The target is an ABM domain-containing protein: MFARTVRMHLKPNSMAQFTETMEKDVIPLLRKQQGFKDEITFLPAEGGNEAVAISFWEKRENADAYQRGAYPEVLKAVAKVADGTPQVQTSEVSNSTWHKIAAR

The starting binder is a nanobody, numbered sequentially along its chain: QVQLQESGGGLVQPGGSLRLSCAASGSTSRIYVTGWYRQVPGKERELVATIFDDGDTNFADSARGRFTISRGNAKNTVYLQMNNLKPEDTAVYYCWSYSESDPGGGTWGQGTQVTVSS

This is the structural model for those sequences.
Amino acid sequence: MFARTVRMHLKPNSMAQFTETMEKDVIPLLRKQQGFKDEITFLPAEGGNEAVAISFWEKRENADAYQRGAYPEVLKAVAKVADGTPQVQTSEVSNSTWHKIAAR
Amino acid sequence: QVQLQESGGGLVQPGGSLRLSCAASGSTSRIYVTGWYRQVPGKERELVATIFDDGDTNFADSARGRFTISRGNAKNTVYLQMNNLKPEDTAVYYCWSYSESDPGGGTWGQGTQVTVSS
Repeated sequence: MFARTVRMHLKPNSMAQFTETMEKDVIPLLRKQQGFKDEITFLPAEGGNEAVAISFWEKRENADAYQRGAYPEVLKAVAKVADGTPQVQTSEVSNSTWHKIAAR
Repeated sequence: QVQLQESGGGLVQPGGSLRLSCAASGSTSRIYVTGWYRQVPGKERELVATIFDDGDTNFADSARGRFTISRGNAKNTVYLQMNNLKPEDTAVYYCWSYSESDPGGGTWGQGTQVTVSS
């Protein structure tokens, strides 16, 4: 299982709009992608403007196909609330209490 | 591999105008979005404007109404028209793009200095 971690800076006073954008525009698009497993989205707890979104994929190839295909539409959707270029990092999932990991 | 080259920076008086150009070359990969960012020494880069391959645009609040972003007829060049420039607009301006060949972070140009001073 692979994760795409996306970090972005939100525009001032855009946290509620970001949450709505993720729920109404981004998550429905993600649910249609081959190999999509889960999405977890974070707002900063104590000041700051950094949001974090983590998508989970069955295989690396699924995450890569998403990157080339539908991710540009996601970039467009979040551009109205983001104040900068989202930074993307790919990781292998080692452990999860929500998803069964086939091998350690 | 897409490569980006900025041009059009320089020294201008307050109230003046500049047009920045970003030329893309190297790869035939589809470019989904091109943008302009700026950086003041000691601060992080900040968004100025973006343009998508369908022509939709996005602007930072500080640029809205004063700046416009457009794509040239050949579609390999993106322009930032900056009007009514203020001393606060002084920064290094970077072109950025995200294309089909990019793994996640996009590609940056080398930057062009814009200085607004009386």

All structures and changes in binding here are predicted rather than measured.

## Candidate 1: N58E, S99G, S101D

Versus the starting design, a candidate with N58E, S99G and S101D is predicted to bind worse. Originally, the binder's Asn58, in CDR2, hydrogen-bonds to target Lys11 and the backbone of Ala79, while the two CDR3 serines make no steady contact. The edited binder cannot be placed reliably, so the cause is unclear.

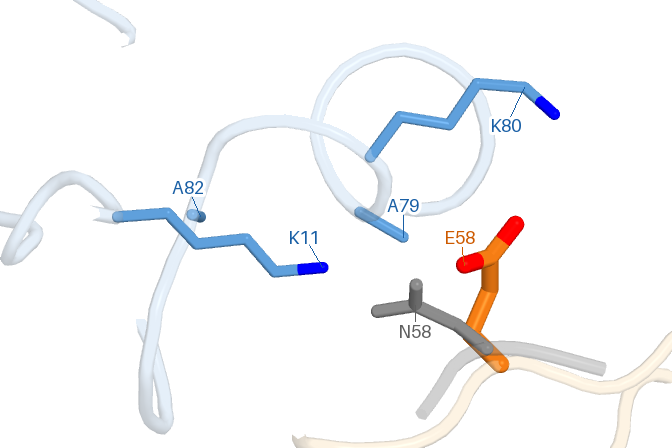
N58E near target Lys11, Ala79 and Lys80, with the old side chain gray, the new one orange and target residues blue. Here and below, any dashes link polar atoms that lie close in one sampled model; the text counts only contacts that most of the models share.

## Candidate 2: Y32R, D54P, Y98W

Modeling suggests that, with Y32R, D54P and Y98W, the binder loses affinity. Its Tyr32 (CDR1) normally rests on target Pro72, its Asp54 (CDR2) pairs with target Lys76, and its Tyr98 (CDR3) lies against target Tyr71 and Leu75. No clear binding mode emerges, and any of the three edits could be responsible.

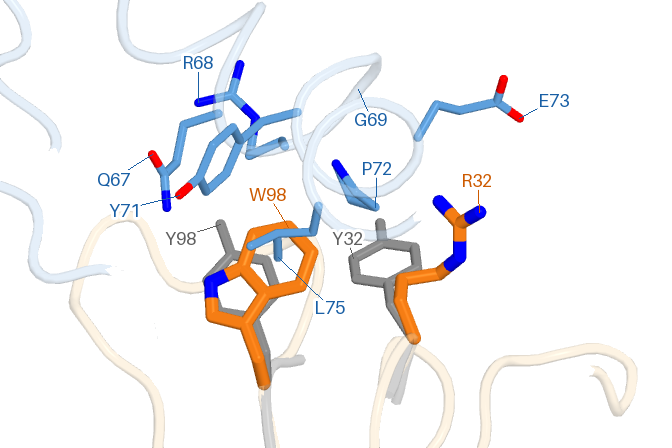
Y98W and Y32R, laid onto the earlier design's pose, near target Tyr71, Pro72 and Leu75.

## Candidate 3: F59I, Y98L, G105A

Introducing F59I, Y98L and G105A decreases predicted affinity. The binder's Phe59 and Gly105 only graze the target, so losing the Tyr98 ring from target Tyr71 and Leu75 is a plausible cause. With three edits and an uncertain structure, that remains a guess.

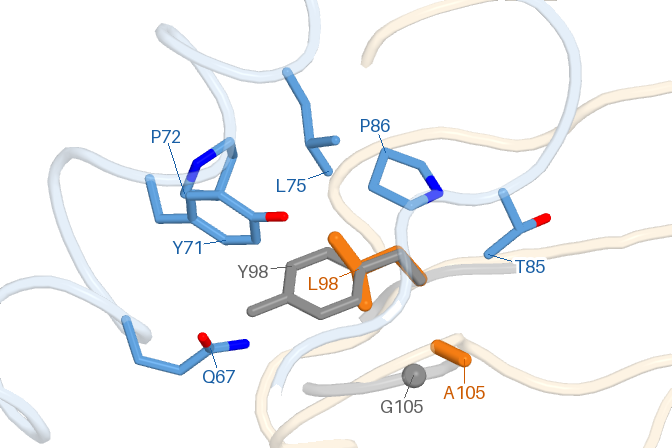
Y98L and G105A near target Tyr71, Leu75 and Thr85.

## Candidate 4: P103K

The P103K variant, set against the starting design, is a weaker binder in the model. Pro103, in CDR3, makes a backbone hydrogen bond to target Gln67. Proline's rigidity may support that bond in this version of the loop, but the lysine variant's placement is too uncertain to tell.

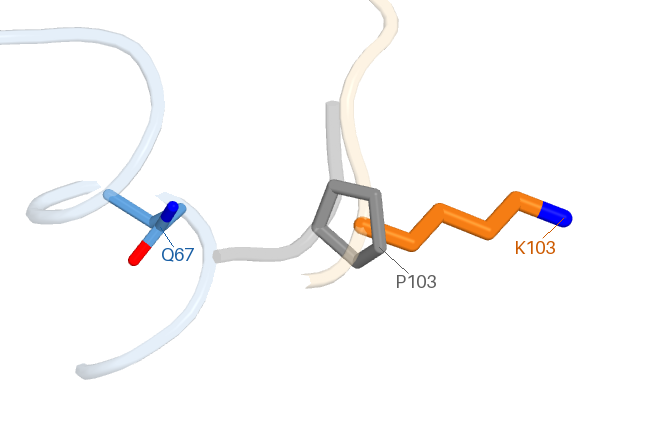
P103K, laid onto the earlier design's pose, beside target Gln67.

## Candidate 5: S101D

With S101D alone, the nanobody is predicted to bind about as well as before. Neither serine nor aspartate at this CDR3 position holds a steady contact, although framework Leu47 now touches target Asp83. The starting design remains the best design so far.

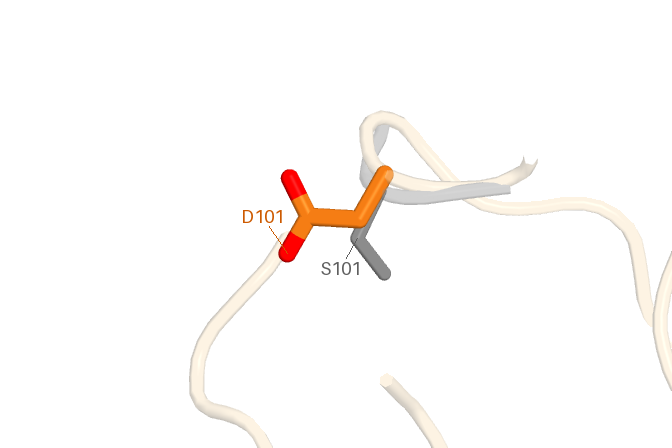
S101D, with no target residue close enough to be drawn.

## Candidate 6: N58E, W96N, S101D

Modeling suggests that, with N58E, W96N and S101D, the binder gains a great deal of affinity. Its Glu58 trades the asparagine's hydrogen bonds for a salt bridge to target Lys80, and its Asp101 forms another with target Arg68. In CDR3, the small Asn96 only brushes target Thr85, where tryptophan used to sit.

Elsewhere, binder Tyr32 gains contacts with target Gln67 and Leu75, and binder Tyr98 reaches target Thr85. Binder Arg64 no longer sits near the like-charged target Lys11, while binder Tyr37 and Pro103 give up hydrogen bonds.

Removing the bulky tryptophan may let the interface resettle so that the acids meet basic partners, though W96N is never tested alone. All three edits carry forward.

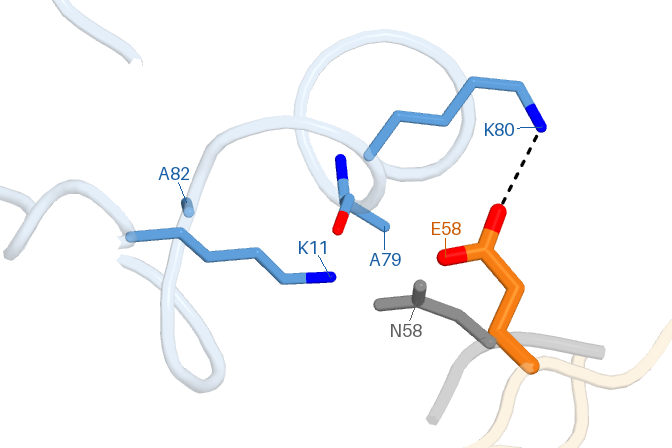
N58E near target Lys11, Ala79 and Lys80.

## Candidate 7: D56H, D101E, P103G

Introducing D56H, D101E and P103G sharply decreases predicted affinity. Beforehand, the binder's Asp56 and Asp101 form salt bridges with target Lys76 and Arg68, respectively. Histidine removes a negative charge, glutamate pushes one farther out, and glycine loosens CDR3. Any of these could hurt, and the model offers no dependable structure to separate them.

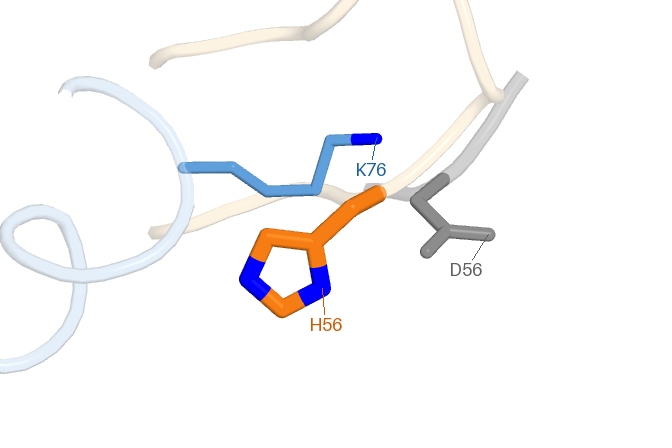
D56H beside target Lys76.

## Candidate 8: Y98F

The Y98F variant is predicted to be a weaker binder than the best design so far. The ring still lies against target Tyr71, Leu75 and Thr85, and adds Val88, but its hydrogen bond to target Gln67 disappears. The tyrosine hydroxyl seems to matter, and a new backbone bond from binder Asp102 to that glutamine apparently cannot replace it.

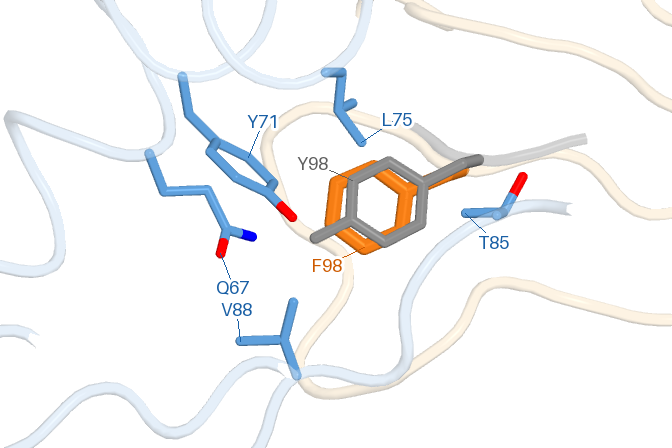
Y98F among target Gln67, Tyr71, Leu75, Thr85 and Val88.

## Candidate 9: F52L, D101S, G105A

Versus the best design so far, a candidate with F52L, D101S and G105A is expected to bind far worse. The binder's Leu52 still touches target Lys76 and Ala79, but its Ser101 loses the salt bridge to target Arg68, and its Ala105 swaps a backbone hydrogen bond to target Gln87 for simple packing. Binder Asp56 also lets go of target Lys76. These losses probably outweigh the gains, which include a salt bridge from binder Glu58 to target Lys11.

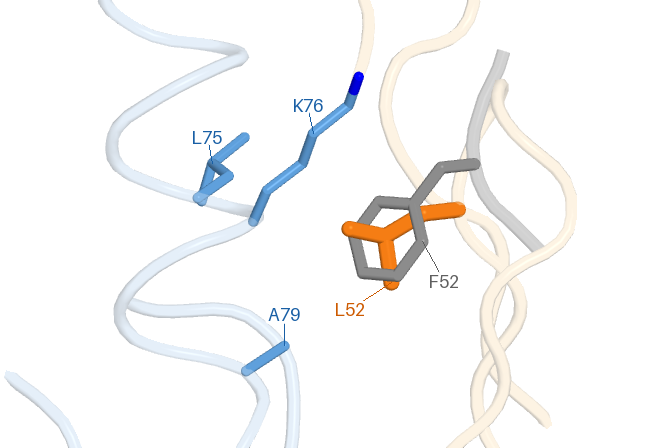
F52L near target Leu75, Lys76 and Ala79.

## Candidate 10: P103K

Modeling suggests that, with P103K added to the best design so far, the binder gains affinity. Proline and lysine both merely skim target Val88, and the new contact lies elsewhere, between binder Tyr98 and target Gln67, so the contacts explain little.

The same edit hurts in candidate 4, where Pro103 still has its backbone bond to the target. With that bond already gone, the position may be freer to change. P103K carries forward.

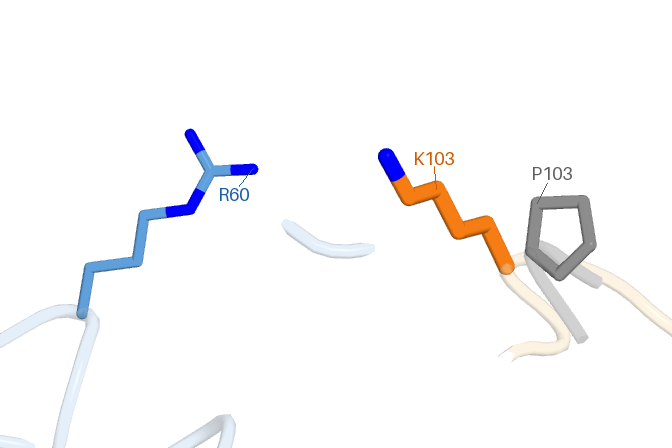
P103K with target Arg60.

## Candidate 11: E100Y

Introducing E100Y greatly decreases computed affinity. Glu100, in CDR3, makes a backbone hydrogen bond to target Gln67, which tyrosine could in principle keep. Yet the variant finds no convincing fit, perhaps because the added bulk or lost charge disturbs the loop.

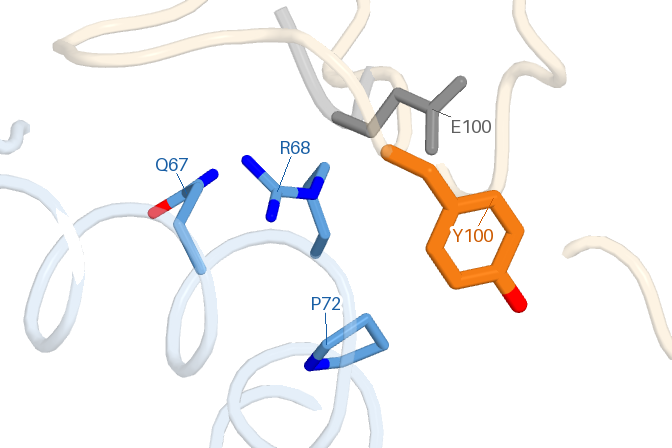
E100Y near target Gln67, Arg68 and Pro72.

## Candidate 12: G104H

The G104H variant is modeled as a weaker binder than the best design so far. The binder's Gly104 hydrogen-bonds, backbone to backbone, with Val88 on a target strand. Histidine loses that bond and only grazes target Pro86, Gln87 and Val88. Having no side chain probably lets glycine bring the chains close together.

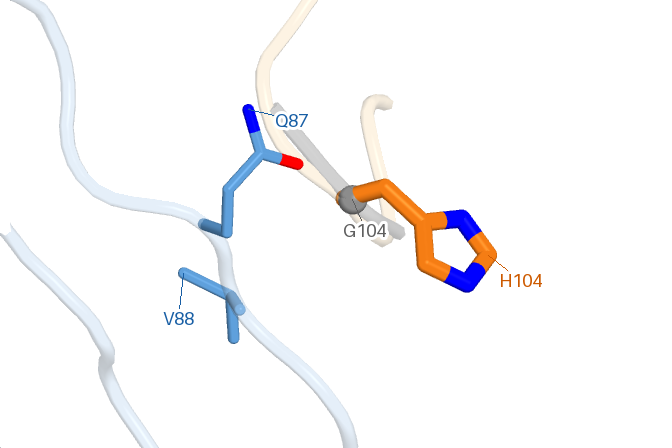
G104H beside target Gln87 and Val88.

## Candidate 13: G105K

Versus the best design so far, G105K is predicted to bind worse. The binder's Gly105 makes a backbone hydrogen bond to target Gln87, whereas lysine just leans against that residue. Alanine makes the same trade in candidate 9, suggesting that even a small side chain disrupts this geometry.

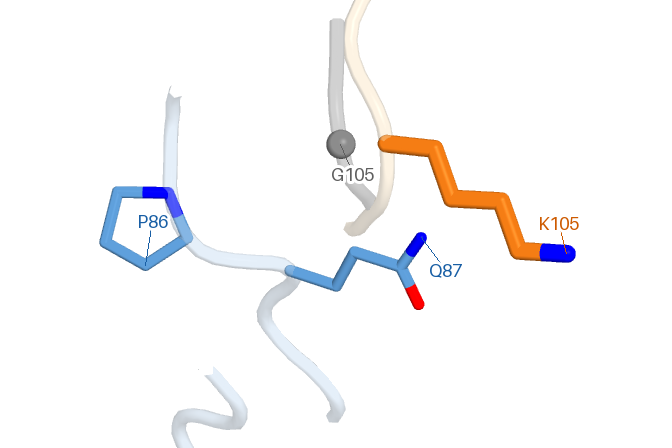
G105K beside target Pro86 and Gln87.

## Candidate 14: Y32S

Modeling suggests that, with Y32S, the binder loses much of its affinity. Its Tyr32 hydrogen-bonds to the backbone of target Gln67 and Arg68 while covering Pro72 and Leu75. Serine keeps a hydroxyl but likely lacks the reach and surface for either job, and the variant has no well-defined binding mode.

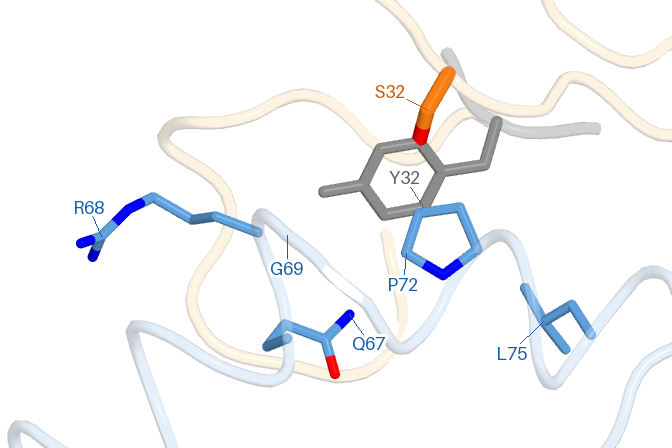
Y32S near target Gln67, Arg68, Pro72 and Leu75.

## Candidate 15: F52V

Introducing F52V causes a large drop in predicted affinity. Phe52, in CDR2, lies against Lys76 and Ala79 on a target helix. Valine is also hydrophobic but may be too short to cover that patch. Its own contacts cannot be assigned with confidence.

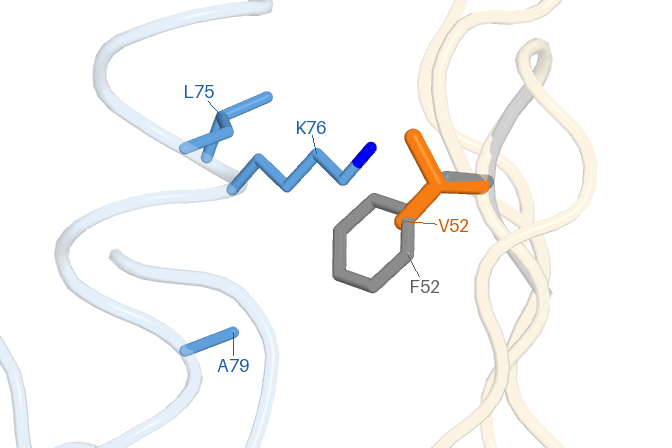
F52V, laid onto the earlier design's pose, near target Leu75, Lys76 and Ala79.

## Candidate 16: V33Q

The V33Q variant, set against the best design so far, is computed to be a weaker binder. Val33, in CDR1, lightly touches target Leu75 and Thr85. Glutamine hydrogen-bonds to that threonine, and binder Tyr37 and Asn96 gain bonds to it too. These contacts do not explain the decline, though stripping water from a polar side chain may cost more than the bonds return.

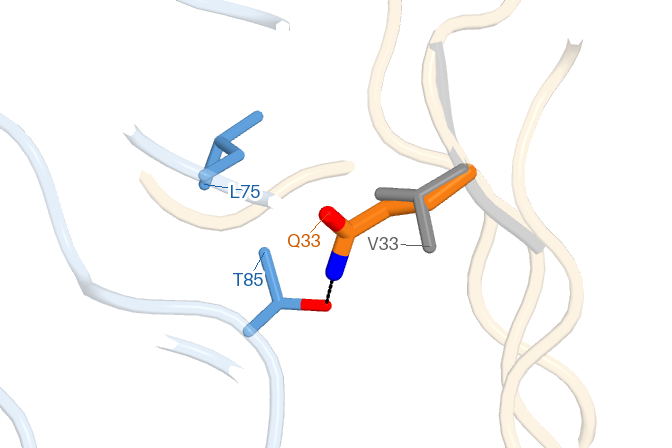
V33Q near target Leu75 and Thr85.

## What this target wants

The best design overall is candidate 10, carrying N58E, W96N, S101D and P103K: QVQLQESGGGLVQPGGSLRLSCAASGSTSRIYVTGWYRQVPGKERELVATIFDDGDTEFADSARGRFTISRGNAKNTVYLQMNNLKPEDTAVYYCNSYSEDDKGGGTWGQGTQVTVSS

It is predicted to bind far better than the start, with moderate confidence in the modeled interface.

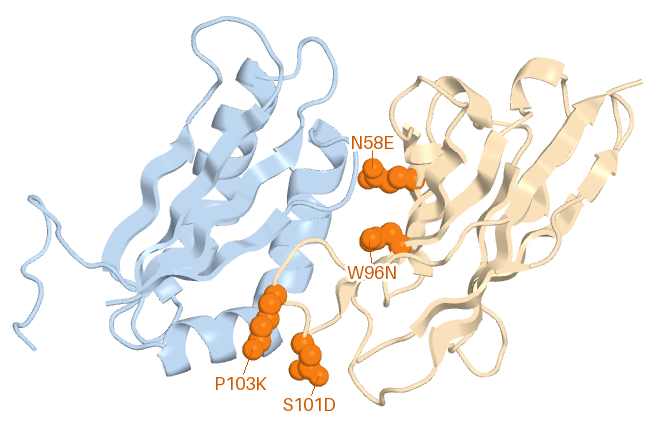
The final complex, target pale blue and binder pale orange, with side chains that differ from the start as orange spheres.

The predictions favor aromatic side chains against the target's helical surface: binder Tyr32 on target Pro72 and Leu75, binder Phe52 on target Lys76 and Ala79, and binder Tyr98 on target Tyr71 and Leu75, with its hydroxyl kept for Gln67. They also favor backbone hydrogen bonds, from binder Ser99 and Glu100 to target Gln67, and from binder Gly104 and Gly105 to target Val88 and Gln87. Framework Tyr37, never edited, holds the target loop at Gly84 and Thr85.

Acids appear to suit the target's basic residues, with binder Asp54 and Asp56 both pairing with target Lys76. Binder Glu58 and Asp101 arrive with the smaller Asn96 in the largest predicted gain, but their salt bridges are not among the final model's main contacts, so treat those edits as a package.

The predictions argue against shrinking the aromatics at binder positions 32, 52 and 98, adding side chains at 104 or 105, and placing tyrosine at 100 or glutamine at 33. They favor lysine at 103 only with that package already in place.